Q: The target is an acyltransferase from a Saprospiraceae bacterium.

Target sequence: MLSWLADKLLRIWGFKVLGDPANDLAKKIYVVVPHTSNWDFPLGILLRTAKHIDVQYIGKDSLFRPPFGVIFKWLGGHPVDRSRRGNFVYKVVELYQRYDRFAIAIAPEGTRKKVDKLKTGFYHIAKLAGVPMVLTKFDYGTKSLVFSKPMFTSLNQDKDMERIEHFFKGALGKVPANSYNPKL

Starting binder: ESRAEIFEVKDPKEAEKIKKELMKEIEKKLKKGSLSEEDLEEIIFLAAMYILLSTGGRFIIVIDY

Computed backbone of the complex, before any changes:
Amino acid sequence: MLSWLADKLLRIWGFKVLGDPANDLAKKIYVVVPHTSNWDFPLGILLRTAKHIDVQYIGKDSLFRPPFGVIFKWLGGHPVDRSRRGNFVYKVVELYQRYDRFAIAIAPEGTRKKVDKLKTGFYHIAKLAGVPMVLTKFDYGTKSLVFSKPMFTSLNQDKDMERIEHFFKGALGKVPANSYNPKL
Amino acid sequence: ESRAEIFEVKDPKEAEKIKKELMKEIEKKLKKGSLSEEDLEEIIFLAAMYILLSTGGRFIIVIDY
Repeated sequence: MLSWLADKLLRIWGFKVLGDPANDLAKKIYVVVPHTSNWDFPLGILLRTAKHIDVQYIGKDSLFRPPFGVIFKWLGGHPVDRSRRGNFVYKVVELYQRYDRFAIAIAPEGTRKKVDKLKTGFYHIAKLAGVPMVLTKFDYGTKSLVFSKPMFTSLNQDKDMERIEHFFKGALGKVPANSYNPKL
Repeated sequence: ESRAEIFEVKDPKEAEKIKKELMKEIEKKLKKGSLSEEDLEEIIFLAAMYILLSTGGRFIIVIDY
């Protein structure tokens, strides 16, 4: 019932879903671009619910700002495990190693402002954990949510990043002026 | 440096209370007679939060410095 409701809400919002979310893979990392608005969070909730995706969301502390901050306060969530000052990549890799099935969704822009380059934390997580990346385009211009085929890291990071960035080229975020637009 | 924090719902009773409030807000907006595009987006947001609370999950929040 919630899956049906989420699908209906996506259709009412005008979004179509393309590609395979790779639910048959036990471990993967979803790489979400563009990310220009906190509205991408409810969009992601609808998408994961509609497509039965078992995924943990990684977001920035800006999600605690209005209007989203009130919702998170209502959830009653508090930081229960405060990471020691340490490498985020290794912490996430440890989570991948702990569970038989595990997936995260990460927005590698690091900011909702326009960037020329993606942060590479997701790439290093994928490499160290040995999991494929599923590129996930949130394109408000075409009103489409597009999954790539799973992609493993190779020995050539620059070439891998070039292919990743090319997948996202031309996609418009909810704030079009802030959309990631690589110069390849 | 970045650090990660894990959030989970602390109290199932509080989650049910919040879900009831979300439904009340959705109903209130639906009673407005004519719905703007902004009204629709707000209803979708509230419905997405209802779904989040109903399906659970953990959040990992990255704090950039």

The structures and binding effects here are computed, not measured, so experiments might show otherwise.

What does I18V/R58K do in the first trial?

A: Predicted affinity stays about the same, so the starting design remains the current lead. In the binder's first helix, the smaller valine keeps target W74 but loses L75. In its second strand, lysine only grazes the target, where R58 hydrogen-bonds to target Q56 and Y99.

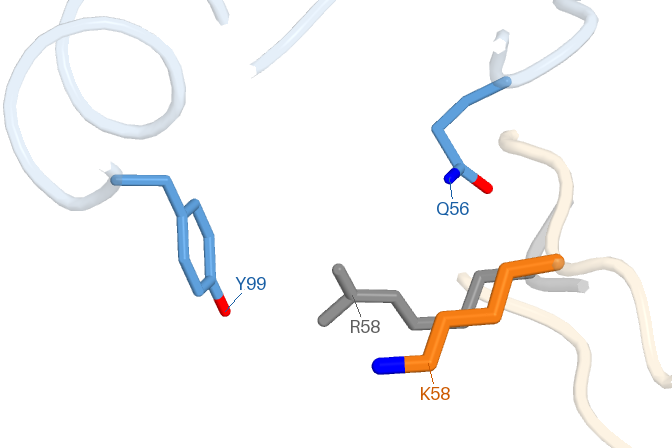
R58K near target Q56 and Y99, with the old side chain gray, the new one orange and target residues blue. Dashes in these pictures mark polar contacts in a single prediction; a bond that most other predictions lack is treated as absent in the text.

Q: What about E14K/I60L?

A: No real change in affinity is expected, and the pair is set aside. Position 14, in the first helix, only brushes target W74 either way. In the second strand, L60 loses isoleucine's packing against target I58 and its backbone hydrogen bonds with Y57 and G59. The contacts don't explain why this costs so little.

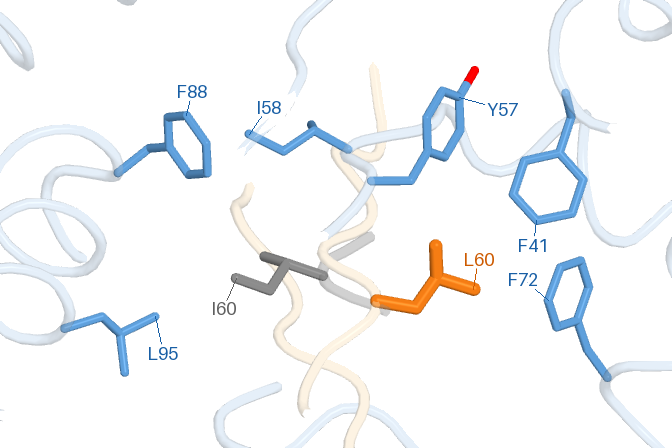
I60L among target F41, Y57, I58, F72, F88 and L95.

Q: And I61Y/V62E, further along that strand?

A: Predicted affinity holds level, so neither is kept. Tyrosine retains target G59 and F64, reaches K60, D61 and P79, and hydrogen-bonds to the D61 backbone. Glutamate preserves valine's contacts. Losses elsewhere, including the salt bridge from binder E5 to target R82, may offset the gains.

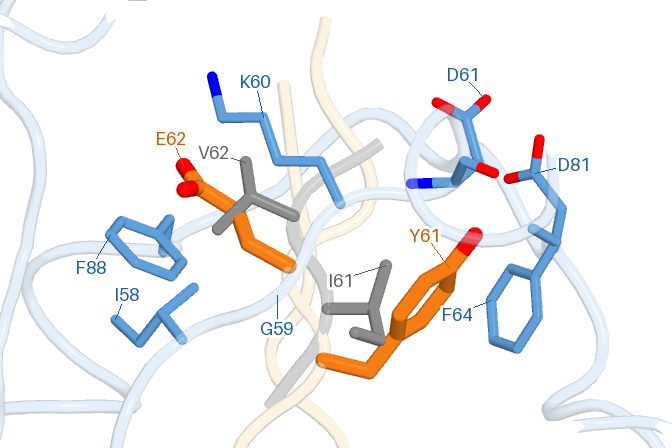
I61Y/V62E with target I58, G59, K60, D61, F64 and F88.

Q: How does I6S/I18F fare?

A: It leaves predicted affinity much as it is, and the current lead stands. In the first strand, serine gives up isoleucine's backbone hydrogen bond with target V80 and its contact with D81. Despite its size, binder F18 rests against target W74 without retaining L75.

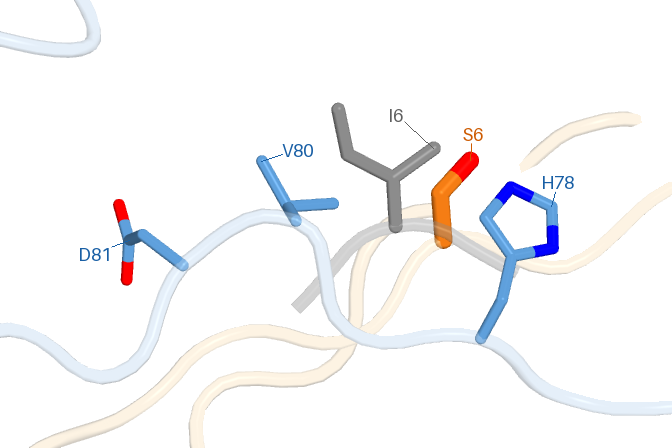
I6S beside target H78, V80 and D81.

Q: What happens with the charge reversal E8R?

A: Affinity is expected to be similar, and E8 stays. This first-strand position has little contact here: glutamate skims target G77, and arginine skims L75. Elsewhere, binder R58 gains a salt bridge with target D54, while binder T55 loses its hydrogen bond to target R48.

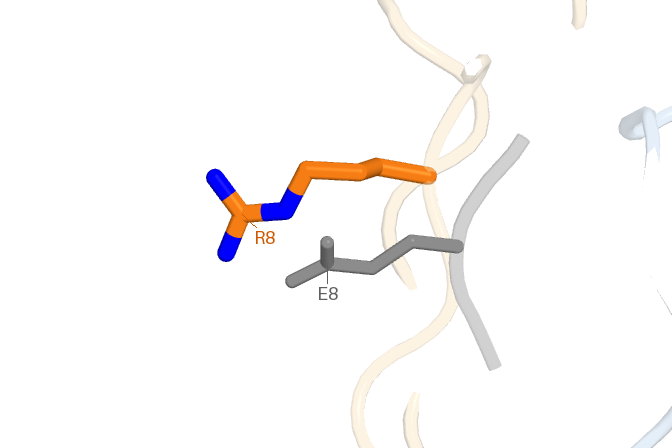
E8R, with no target residue near enough to be drawn.

Q: What does M49P do in the second helix?

A: Predicted affinity decreases, so methionine is retained. It lies against the hydrophobic target residues F41, P42 and I71. The proline variant cannot be placed reliably, leaving its contacts unknown. Proline is shorter and lacks a backbone NH, so it may both remove packing and disturb the helix here.

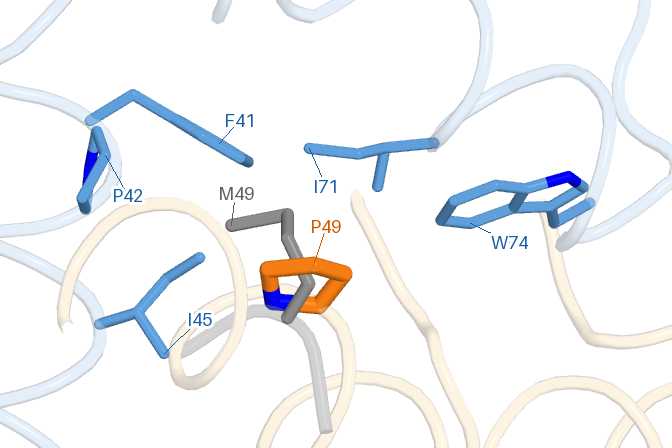
M49P with target F41, P42, I45, I71 and W74.

Q: And E5Q in the first strand?

A: There is little difference in predicted affinity, and it is not adopted. Glutamate contacts target P79 and forms a salt bridge with R82, whereas neutral glutamine lies against H78. That salt bridge therefore seems dispensable.

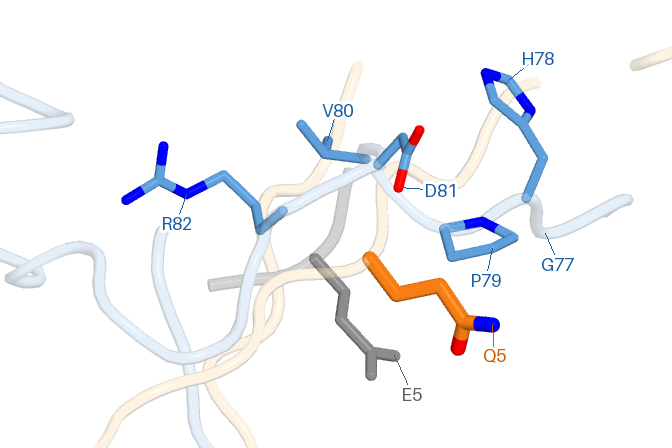
E5Q alongside the target stretch from G77 to R82.

Q: What about I60L by itself?

A: Predicted affinity increases, making this the current lead. Leucine keeps the backbone hydrogen bonds with target Y57 and G59 and the packing against I58. Binder L52 gains target L75, and binder R3 no longer sits near the like charge of target R82. These shifts don't clearly explain the gain, which is absent when E14K accompanies the substitution.

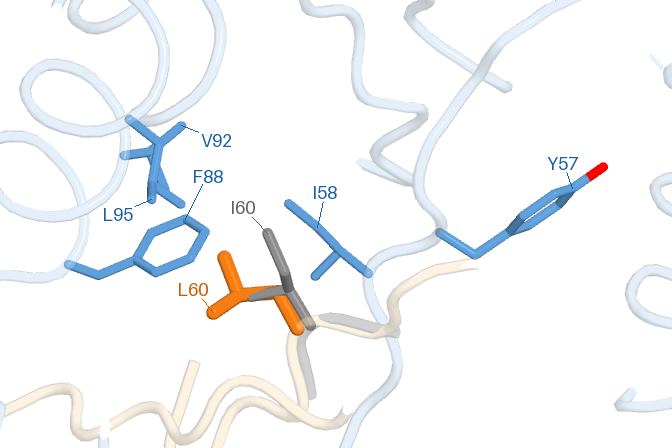
I60L with target Y57, I58, F88, V92 and L95.

Q: What comes of I6W/E41F on that background?

A: The pair is expected to reduce affinity greatly and is dropped. In the current lead, binder I6 nestles against target V80 and L95, while E41, in the second helix, contacts target W39 and forms a salt bridge with K174. The variant has no dependable bound structure. Crowding by tryptophan or loss of the charge pair could be responsible.

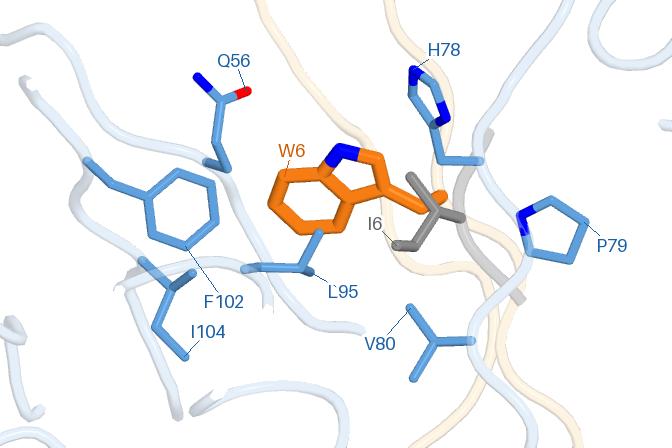
I6W among target Q56, H78, P79, V80, L95, F102 and I104.

Q: And I6L alone?

A: Predicted affinity decreases, so isoleucine stays. Leucine keeps the backbone hydrogen bond and packing with target V80 but loses L95. Isoleucine's branched shape may suit this strand better, though the earlier neutral trial containing I6S suggests that hydrophobic packing here is not essential.

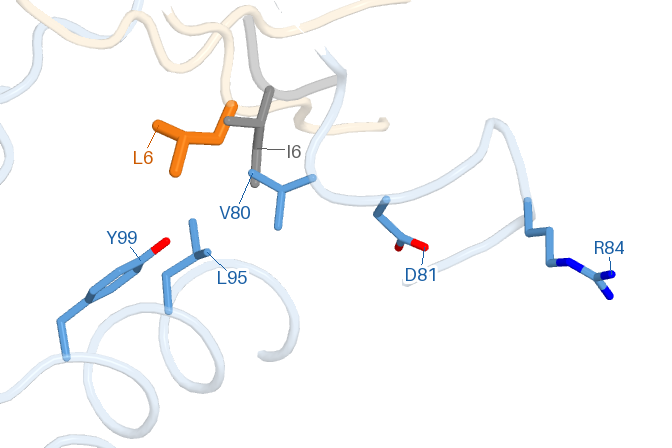
I6L near target V80, D81, R84, L95 and Y99.

Q: How does A4L/I6R turn out?

A: Predicted affinity increases sharply, and both substitutions enter the current lead. In the first strand, alanine touches target F88 and K91. The larger leucine adds D81 and V92, and its backbone hydrogen-bonds to V80 and D81. Binder R6 still lies against target V80, leaves L95, and moves its backbone hydrogen bond from V80 to H78. The strand appears to pair differently with the target, though neither substitution can be credited alone.

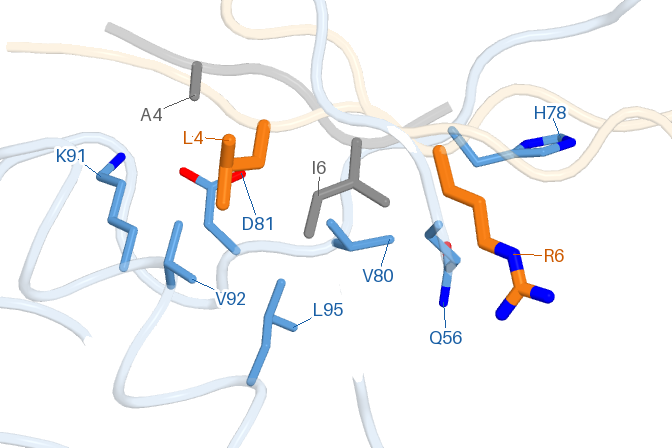
A4L/I6R with target H78, V80, D81, K91, V92 and L95.

Q: What is the effect of E8G?

A: A large decrease in predicted affinity rules it out. Binder E8 now makes a backbone hydrogen bond with target G76, which glycine loses. Binder L4, R6 and F7 each lose some packing too. Glycine's flexibility probably loosens the strand, which would fit the earlier tolerance of arginine here.

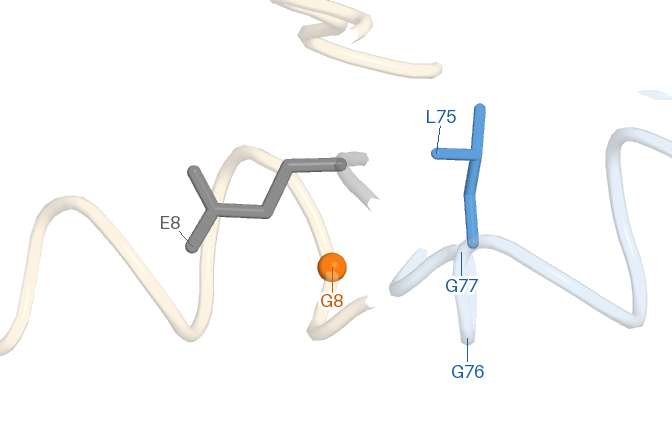
E8G near target L75, G76 and G77, with the old binder laid onto the new pose.

Q: And R3E/E5M, in the same strand?

A: Predicted affinity is essentially unchanged, as is the current lead. Position 3 makes only glancing contact with either charge. Methionine extends position 5's packing from target H78 to G77 and P79 as well, while binder R6 loses target V80. The added packing brings no evident net benefit.

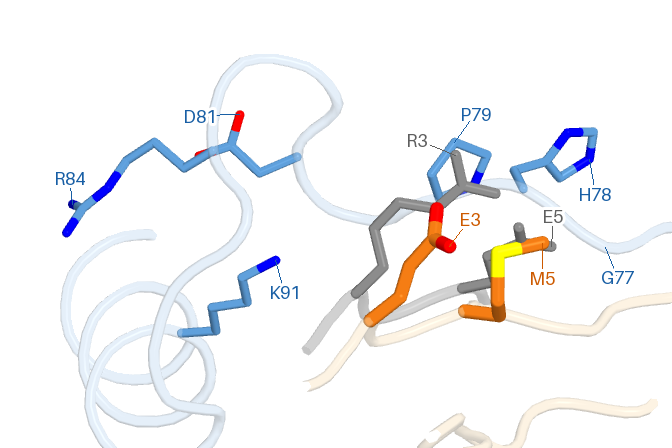
R3E/E5M with target G77, H78, P79, D81, R84 and K91.

Q: What does L22T/S54D do?

A: It is expected to reduce affinity and is not carried forward. In the first helix, threonine loses leucine's faint contact with target W74. In the second, aspartate meets target L2 as serine does. Binder E41 also loses its salt bridge with target K174. A charge beside leucine may be unfavorable, or threonine may weaken its helix; this trial cannot separate them.

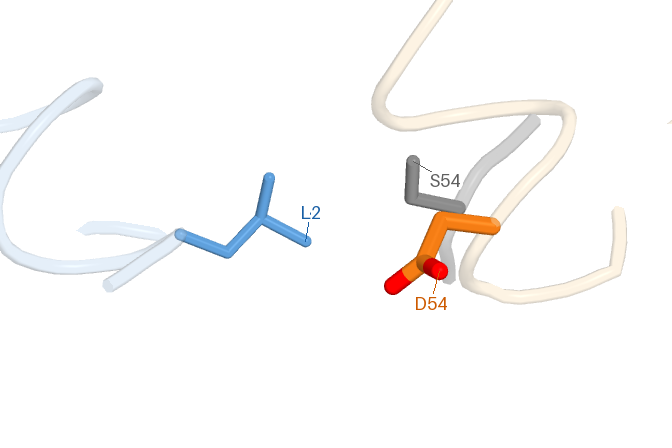
S54D beside target L2.

Q: What about E8D/L40Q?

A: Predicted affinity decreases steeply, so the current lead stays. Aspartate preserves the backbone hydrogen bond with target G76. In the second helix, glutamine loses leucine's packing against target I12 and finds no lasting replacement. Losing that hydrophobic contact is a plausible cause, but aspartate is also a poor strand former and may contribute.

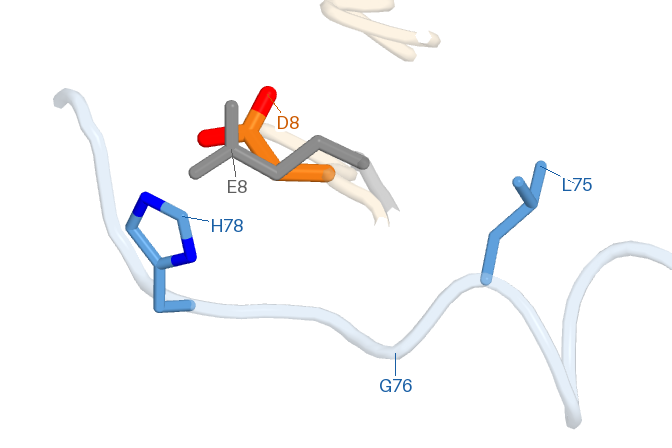
E8D near target L75, G76 and H78.

Q: How does F7Y/Y50P fare?

A: This pair is expected to enhance affinity and joins the current lead. In the first strand, tyrosine keeps target F64, L75, G76 and G77 but loses F72. Position 50, in the second helix, hardly reaches target L2 before or after. Elsewhere, binder R6 gains a hydrogen bond to target Y99, and binder K10 gains backbone pairing with target W74, while binder A47 and A48 lose some packing. A shift in how the binder sits may explain the gain, but each substitution's share is unknown.

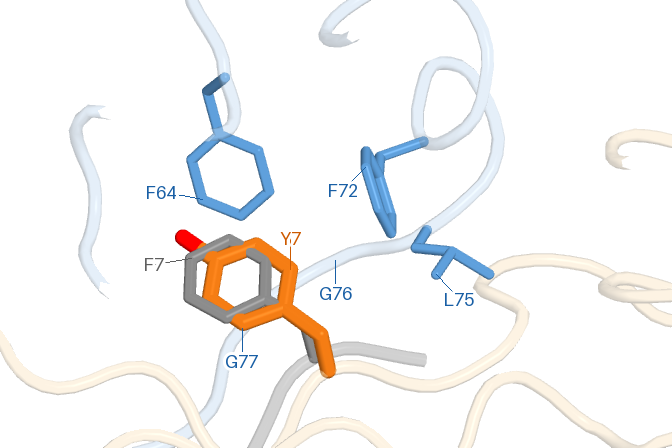
F7Y with target F64, F72, L75, G76 and G77.

Q: And I18Y/S54M?

A: Predicted affinity decreases markedly, and both are discarded. Position 18 still contacts target W74, and position 54 still contacts target L2. The losses appear in the first strand, where binder S2 and L4 give up backbone hydrogen bonds to target K91 and V80, respectively. The bulkier side chains may displace the binder, though their own contacts don't show how.

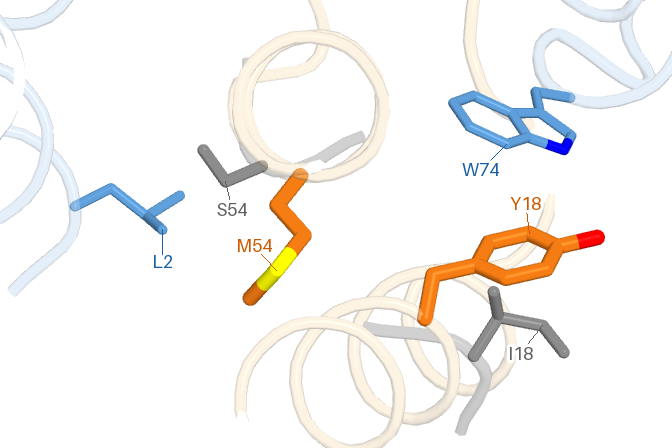
I18Y/S54M with target L2 and W74.

Q: Which design is best overall?

A: It is the one carrying A4L/I6R/F7Y/Y50P/I60L. Its predicted affinity is far higher than the starting design's, and its interface is modelled with confidence.

Final binder: ESRLERYEVKDPKEAEKIKKELMKEIEKKLKKGSLSEEDLEEIIFLAAMPILLSTGGRFLIVIDY

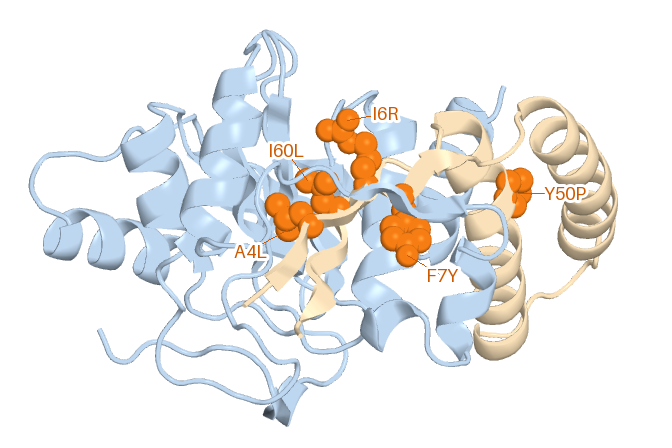
The whole final complex, with the target pale blue, the binder pale orange and side chains that differ from the start as orange spheres.

Q: What does this target want from a binder?

A: The predictions favor strands that pair with the target's backbone, supported by a helix with a hydrophobic face. In the first strand, binder L4, R6 and E8 pair with target V80, H78 and G76, and the following loop's K10 pairs with target W74. Leucine at 4, against target F88 and K91, is favored together with arginine at 6, while an aromatic ring at 7 covers target F64. In the second strand, binder positions 58, 60 and 62 pair along target Y57 to D61, with leucine preferred at 60 and F59 lying among target F41, Y57 and F72.

On the second helix, binder L40, I44, F45, M49, I51 and L52 cover hydrophobic target residues including W13, W39, I45 and I71. Binder E41 supplies a negative charge for target K174. Positions 3 and 5 appear tolerant of change.

The predictions disfavor glycine at 8, proline at 49 and leucine in place of isoleucine at 6, although proline at 50 is accommodated alongside F7Y. They also disfavor I6W/E41F, L22T/S54D, E8D/L40Q and I18Y/S54M as pairs, which suggests caution with a polar residue at 40 and with charge or bulk at 54.